Shaping an antibody Fv against a DUF2190 family protein

The target is a DUF2190 family protein from Alphaproteobacteria, possibly a single domain of it. Its site spans strands and loops rich in valine and alanine, with a few charged residues among them.

Target sequence: MRNFVQKGDVLDAIAPAGGVVSGTAYLIGKAFGVAAASAAEGETFALVVEGVVELPIVTGALTQFSTAYWDDTAKGLTGTVGSNTKVGYLTEAKAAGVLVGKVKLIPAA

Starting antibody Fv: VH: QVQLVQSGAEVKKPGSSVKVSCKASGGTRSLLFISWVRQAPGQGLEWMGSILMIFGIANYAQKFQGRVTITADESTSTAYMELSSLRSEDTAVYYCARQIFIWFAHWGQGTLVTVSS VL: DIQMTQSPSSVSASVGDRVTITCRASQGSKYGANWYQQKPGKAPKLLIYATSRLQSGVPSRFSGSGSGTDFTLTISSLQPEDFATYYCQQHSLSPTFGQGTKVEIK

Here is the predicted structure of the unmutated complex.
């Protein structure tokens, strides 16, 4: 295929104000993902936008395959829509006291 | 739960290199970040760098730039840390640790590297 | 670079005492602070992450608090097995650990 560029599971992105920290998550325009390495503000970095990632998540039980939203203020996953960004779904149920969630990232729309 | 098992203790001469392995087992299908942290005798913890295993993307502490190389073998779920141009000050216990977000959730048992003339 | 300063550098306390360890960062972080326990000859063990979240399997006598640049680890009732060195940790572009606080049981 002559118009194929790349698989699209990792994208080049520009680090926002304050830079990016490897292993943390960022919402950049419509794209949500995890930084593969740290970068200072204005530098290009690798944003992982596919796969299953482990991120901080709110208290309270959530079911397997329920929708996960990113609260960009709290810097964590939630099951609450509110003004939060849909980022995927949980691959495993989480009990109320479990504060790390496993999310399968989905394309933003 | 992820378990991290490191290679055994090593004794090295100044000017040589050491390569320490860290095998992850019991892991999930999630992205795996492995960090390397060392501790000289009687001293605190010092981060050296990290790697995102599946993509082989490494991140290094500025102090170790040019001397440390962190690599991964995804097929064996093993990370490697190689430190070159060893000095007596590099005598330390070297830990690998699984990074979740910004914290180190699980730690290997440590690898003592002794640099002696 | 964030510098992490722990206080005190050591503390000697009796079983049942409340122990408080503080950690001051040179600048604030969006992600709070993490705390580790290390016993002699052992790897560090995560106790507290994201300032106040208790790691699975950690006794509830451990708690964390703080905001901005000031963070605190509290052991509400010291036990004999709590003899260890405690480290705080923050992350800006790279992880930075405090210098450690040694807790000795009287």
């Amino acid at each position: 295929m002559r118009n194929f560029v790349q698989k699209g599971d990792v994208l080049d992105a520009i680090a926002p104000a304050g830079g990016v920290v490897s292993g943390t998550a960022y919402l950049i325009g419509k794209a949500f993902g995890v930084a593969a390495a740290s970068a200072a503000e204005g530098e290009t970095f690798a944003l992982v936008v596919e796969g299953v990632v482990e991120l901080p998540i709110v208290t309270g039980a959530l079911t397997q395959f329920s929708t996960a939203y990113w609260d960009d203020t709290a810097k964590g996953l939630t099951g609450t829509v509110g003004s939060n960004t849909k980022v995927g779904y949980l691959t495993e149920a989480k009990a109320a006291g479990v504060l790390v969630g496993k999310v399968k990232l989905i394309p933003a729309a | 739960q992820v378990q991290l098992v490191q290679s055994g203790a090593e004794v090295k001469k100044p000017g040589s290199s050491v390569k320490v392995s860290c095998k992850a087992s019991g892991g999930t299908r999630s992205l795996l970040f492995i960090s390397w942290v060392r501790q000289a005798p009687g001293q605190g913890l010092e981060w050296m760098g990290s790697i995102l295993m599946i993509f082989g993307i490494a991140n290094y502490a500025q102090k170790f730039q040019g001397r440390v190389t962190i690599t991964a073998d995804e097929s064996t779920s093993t990370a490697y840390m190689e430190l070159s141009s060893l000095r007596s000050e590099d005598t330390a216990v070297y830990y690998c640790a699984r990074q979740i977000f910004i914290w180190f959730a699980h730690w290997g048992q440590g690898t003592l590297v002794t640099v002696s003339s | 670079d964030i510098q992490m300063t722990q206080s005190p550098s050591s503390v000697s306390a009796s079983v049942g005492d409340r122990v408080t360890i503080t950690c001051r960062a040179s600048q604030g972080s969006k992600y709070g602070a993490n705390w580790y326990q290390q016993k002699p000859g052992k790897a560090p063990k995560l106790l507290i992450y994201a300032t106040s979240r208790l790691q699975s399997g950690v006794p509830s006598r451990f708690s964390g608090s703080g905001s901005g640049t000031d963070f605190t680890l509290t052991i509400s009732s010291l036990q004999p097995e709590d003899f260890a060195t405690y480290y705080c940790q923050q992350h800006s572009l790279s992880p930075t650990f405090g210098q450690g606080t040694k807790v000795e049981i009287k």

Numbering is sequential along each chain. Binder residues are labelled heavy or light, and unlabelled residues belong to the target. All structures and binding effects here are computed, not measured. Each round alters the template, the best design so far.

Once heavy F33I+R98N+I100V and light Y31H are made, the predicted interaction is severely undermined. In the template, heavy F33 rests on G23, V34 and A36, heavy R98 and I100 meet E54, and light Y31 touches T24 and K75. The variant has no reliable pose, but asparagine cannot replace the salt bridge from heavy R98.

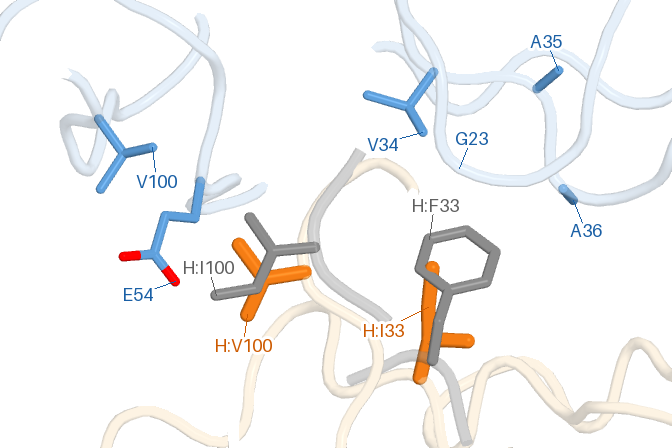
Heavy F33I+I100V near target G23, V34, A36 and E54, with old side chains gray, new ones orange and the target blue. Only one of the repeated predictions is pictured each time, with dashes for its possible hydrogen bonds; only those that persist from model to model count as bonds in the text.

Once heavy N59S+F101V is adopted, the binder is predicted to bind more loosely. Heavy F101 covers T24, L55 and P56, whereas valine keeps only P56. Serine at heavy 59 loses the hydrogen bond to S38 and only grazes A37. Both replacements may be too short.

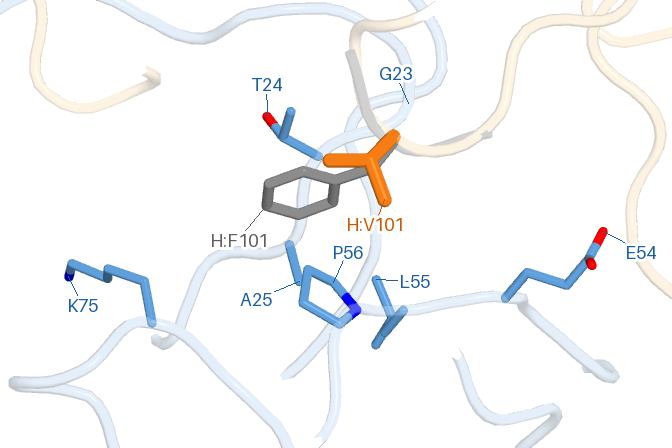
Heavy F101V near target T24, L55 and P56.

Bearing heavy F101P+W103F, the binder is expected to bind far less strongly. Both original rings lie against P56, and no dependable pose remains. Proline removes an aromatic surface and constrains the backbone, which could distort this loop.

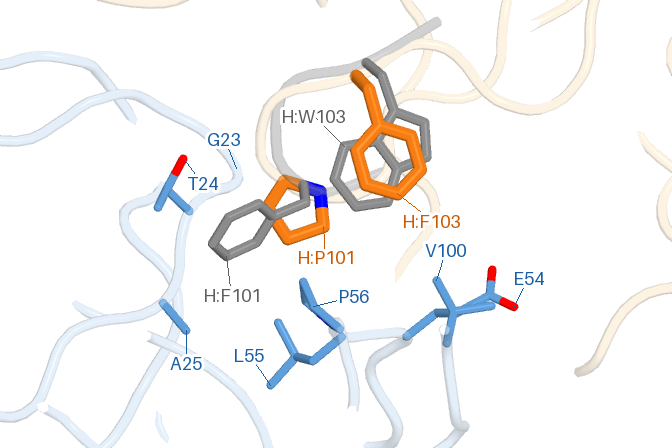
Heavy F101P+W103F near target T24, L55 and P56.

Next, heavy F33S+F101M versus the template: the variant is predicted to bind more weakly. Serine gives up the hold of heavy F33 on G23, V34 and A36. Methionine keeps T24 and P56 and trades L55 for A25 and W70, so the lost ring at heavy 33 may be the larger cost.

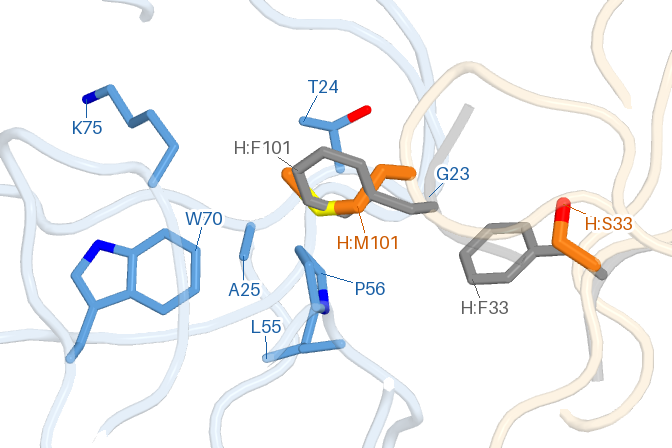
Heavy F33S+F101M near target G23, T24, A25, P56 and W70.

Heavy T28S+S50Y+W103Y with light Y31W weakens predicted binding. Heavy Y50 gains a hydrogen bond to the A36 backbone, but heavy N59 loses A37 and S38. Heavy 103 leaves P56, light 31 keeps K75 without T24, and heavy 28 stays marginal. Light K30 also approaches K75, bringing two positive charges together.

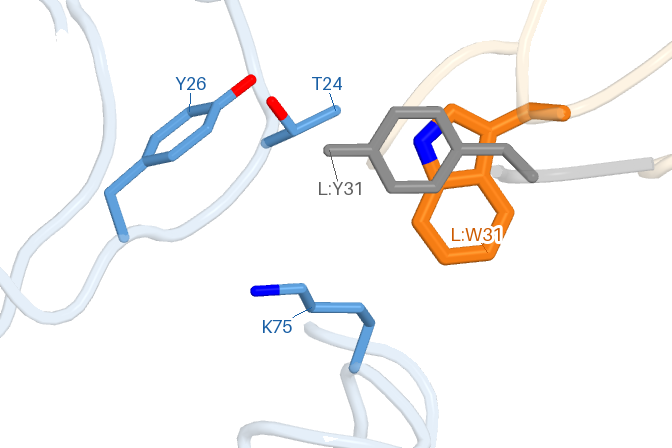
Light Y31W near target T24, Y26 and K75.

Once heavy L31S+F33V+N59L and light Y49E are made, the modelled interaction is badly undermined. No trustworthy pose emerges. In the template, heavy L31 nestles against V48 and V53, heavy F33 against V34 and light Y49 against V100, and smaller or charged replacements probably suit these valines poorly. Leucine also lacks the amide that links heavy N59 to S38.

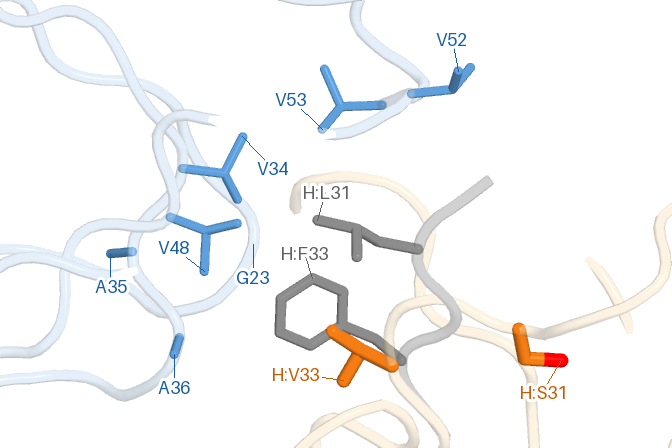
Heavy L31S+F33V, laid onto the earlier pose, near target V34, A36, V48 and V53.

With heavy F55L and light Y31K adopted, the binder is expected to bind more loosely. Heavy F55 spans D9, V10 and V48, while leucine reaches only V10. Lysine at light 31 abandons T24 and K75, perhaps repelled by the latter.

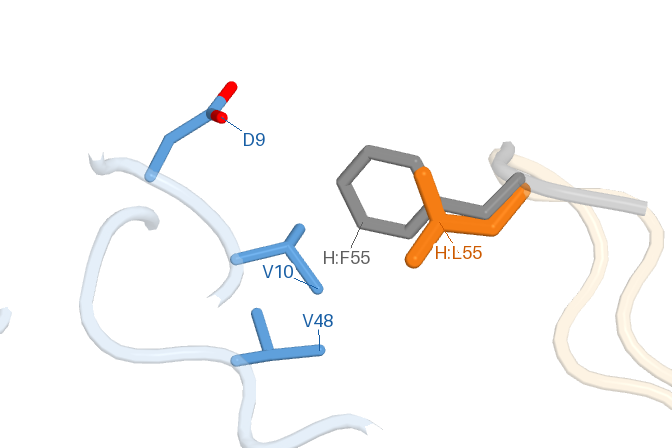
Heavy F55L near target D9, V10 and V48.

Bearing heavy S30N+N59Q+F101T and light Y49L, the binder is predicted to bind less strongly. Heavy 30 loses its close fit with V52 and E54, heavy 101 loses T24, and light 49 moves from V100 to L99. Heavy Q59 keeps A37 and bonds to the S38 backbone. Thinner packing is a plausible cause.

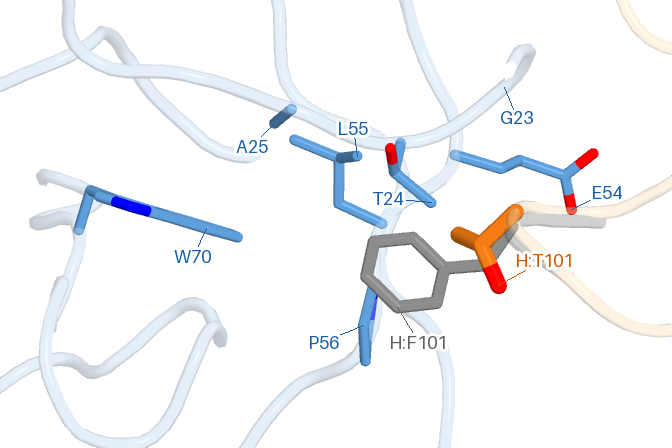
Heavy F101T near target T24, L55 and P56.

Now heavy R29S+F55Y+F101W with light Y31F versus the template: the variant is predicted to bind tighter, and becomes the template. Heavy W101 keeps T24, L55 and P56 and adds A25 and W70, suggesting that its larger ring fills this mostly nonpolar patch better. Heavy Y55 retains D9, V10 and V48, light F31 trades K75 for V21, and heavy 29 stays peripheral.

Nearby, heavy T28 gains a hydrogen bond to K102 and heavy S30 bonds to the V52 backbone, while heavy N59 loses its bond to S38 and heavy W103 leaves P56. No single substitution can claim the credit.

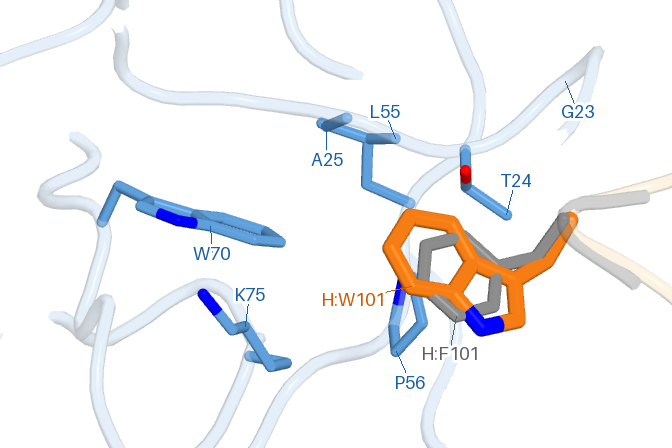
Heavy F101W near target T24, A25, L55, P56 and W70.

Heavy L31M with light F31L weakens computed binding. Methionine keeps V48 and V53 and adds V34, but the backbone hydrogen bond to V52 disappears. Light L31 keeps V21 and loses T24. Extra reach apparently does not repay these losses.

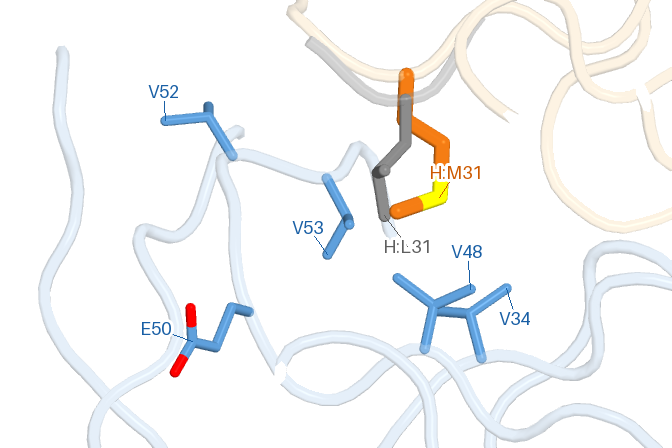
Heavy L31M near target V34, V48, V52 and V53.

Once heavy I100T+W101F and light F31H+R53K are made, the predicted interaction is greatly undermined. Heavy 101 surrenders A25 and W70, and light 31 loses steady contact with V21 and T24. Heavy 100 still meets E54 and light 53 still meets L99, so suspicion falls mainly on the two ring changes.

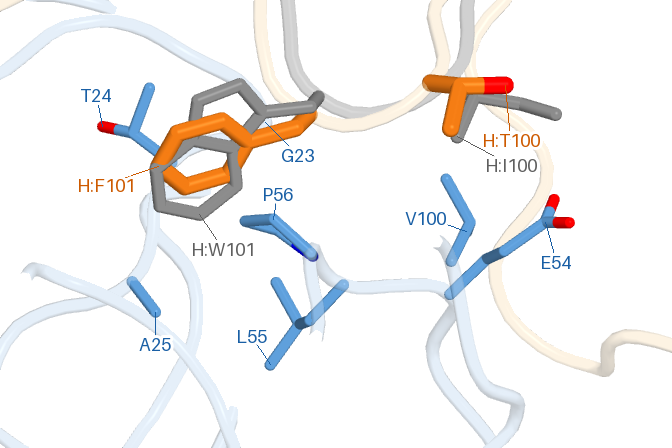
Heavy I100T+W101F near target T24, A25, E54, L55 and P56.

Once heavy L32I with light S92G is adopted, the binder is predicted to bind more tightly, and this becomes the template. Before and after, heavy 32 makes no lasting contact and light 92 only brushes V21. The contacts do not explain the gain, though loop shape might.

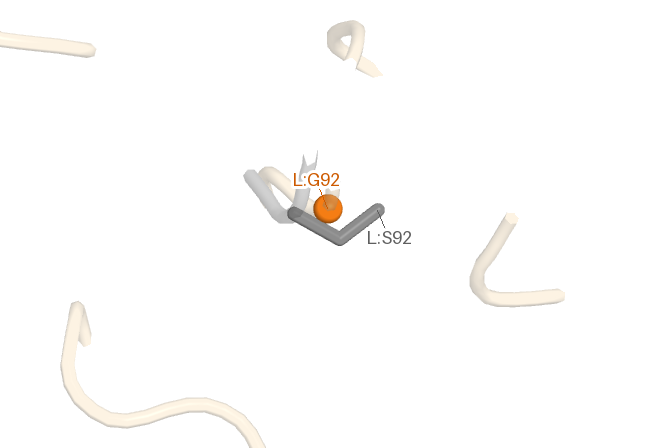
Light S92G, with no target residue close enough to draw.

Bearing heavy T28N and light F31W+G92S+L93P, the binder is expected to bind less strongly. Heavy 28 loses hydrogen bonds to E92 and K102. Light 31 leaves V21 and T24 for P56, and light 92 drifts from V21. Light 93 loses its backbone bond to S38, possibly because proline has no amide hydrogen.

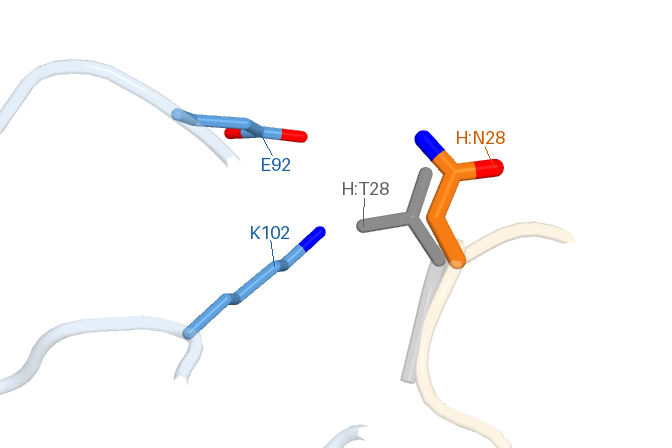
Heavy T28N near target E92 and K102.

Then heavy L31D+R98W with light F31H+G92A versus the template: the variant is predicted to bind far more weakly. It has no credible pose. Aspartate would put a charge against V48, V52 and V53, tryptophan cannot form a salt bridge with E54, and histidine offers V21 a more polar ring.

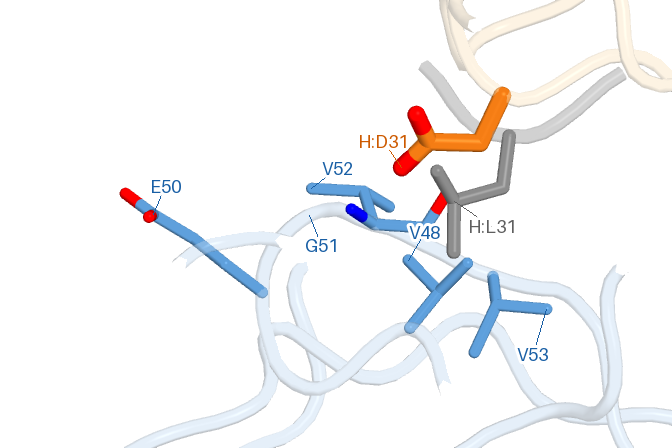
Heavy L31D, laid onto the earlier pose, near target V48, V52 and V53.

Heavy I32L+W101F with light K30P+A33V weakens predicted binding. Heavy 101 keeps W70 this time but again loses A25. The other three positions make no steady contact either way, yet heavy T28 loses both hydrogen bonds and heavy S30 loses one to V52. New backbone bonds from light R53 to I57 and L99 apparently fail to compensate.

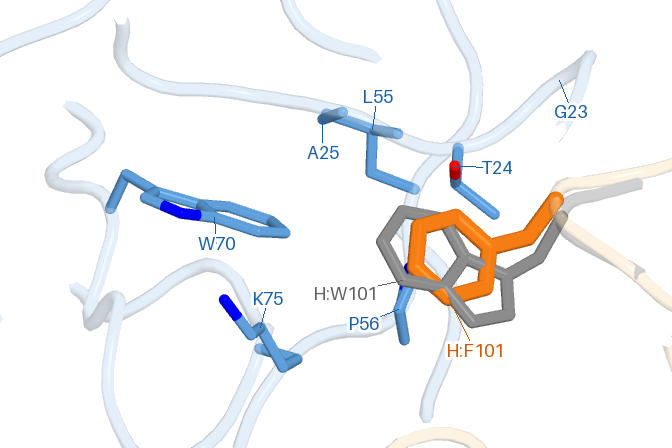
Heavy W101F near target T24, A25, L55, P56 and W70.

Once heavy F104L and light S52D are made, the predicted interaction is roughly preserved. Neither position engages the target before or after, and the template stays.

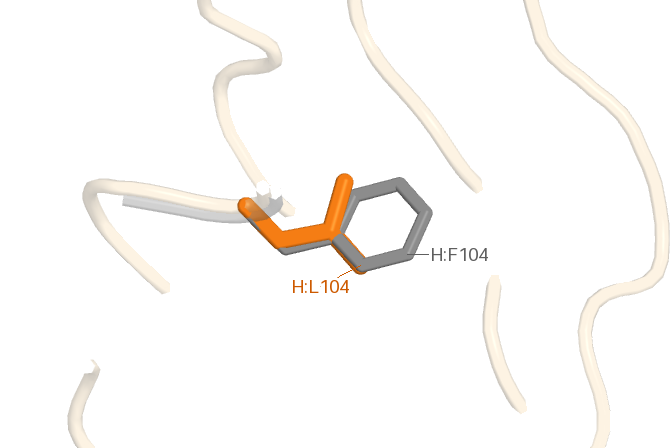
Heavy F104L, with no target residue close enough to draw.

The best design carries heavy R29S+L32I+F55Y+F101W and light Y31F+S92G, and is predicted to bind better than the start, with a confidently modelled interface.

Final sequence: VH: QVQLVQSGAEVKKPGSSVKVSCKASGGTSSLIFISWVRQAPGQGLEWMGSILMIYGIANYAQKFQGRVTITADESTSTAYMELSSLRSEDTAVYYCARQIWIWFAHWGQGTLVTVSS VL: DIQMTQSPSSVSASVGDRVTITCRASQGSKFGANWYQQKPGKAPKLLIYATSRLQSGVPSRFSGSGSGTDFTLTISSLQPEDFATYYCQQHGLSPTFGQGTKVEIK

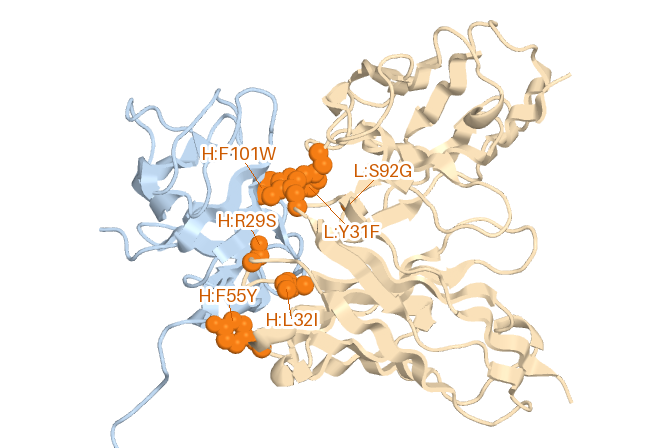
The final complex, target pale blue and binder pale orange, with side chains that differ from the start as orange spheres.

For this target, the predictions favor broad rings on nonpolar patches: tryptophan at heavy 101 over T24, A25, L55, P56 and W70, phenylalanine at heavy 33 over G23, V34 and A36, and phenylalanine at light 31 against V21 and T24. Tyrosine suits heavy 55, covering V10 and V48 and, in the final design, hydrogen bonding to D9. Leucine suits heavy 31 among V48, V52 and V53.

They also favor keeping the polar links: heavy R98 to E54, heavy T28 to E92 and K102, heavy S30 and L31 to the V52 backbone, and light L93 to S38. Since substitutions always come in groups, each preference is an inference. The predictions argue against shrinking the key rings, placing charged or polar residues at either chain's position 31, and putting proline at heavy 101 or light 93.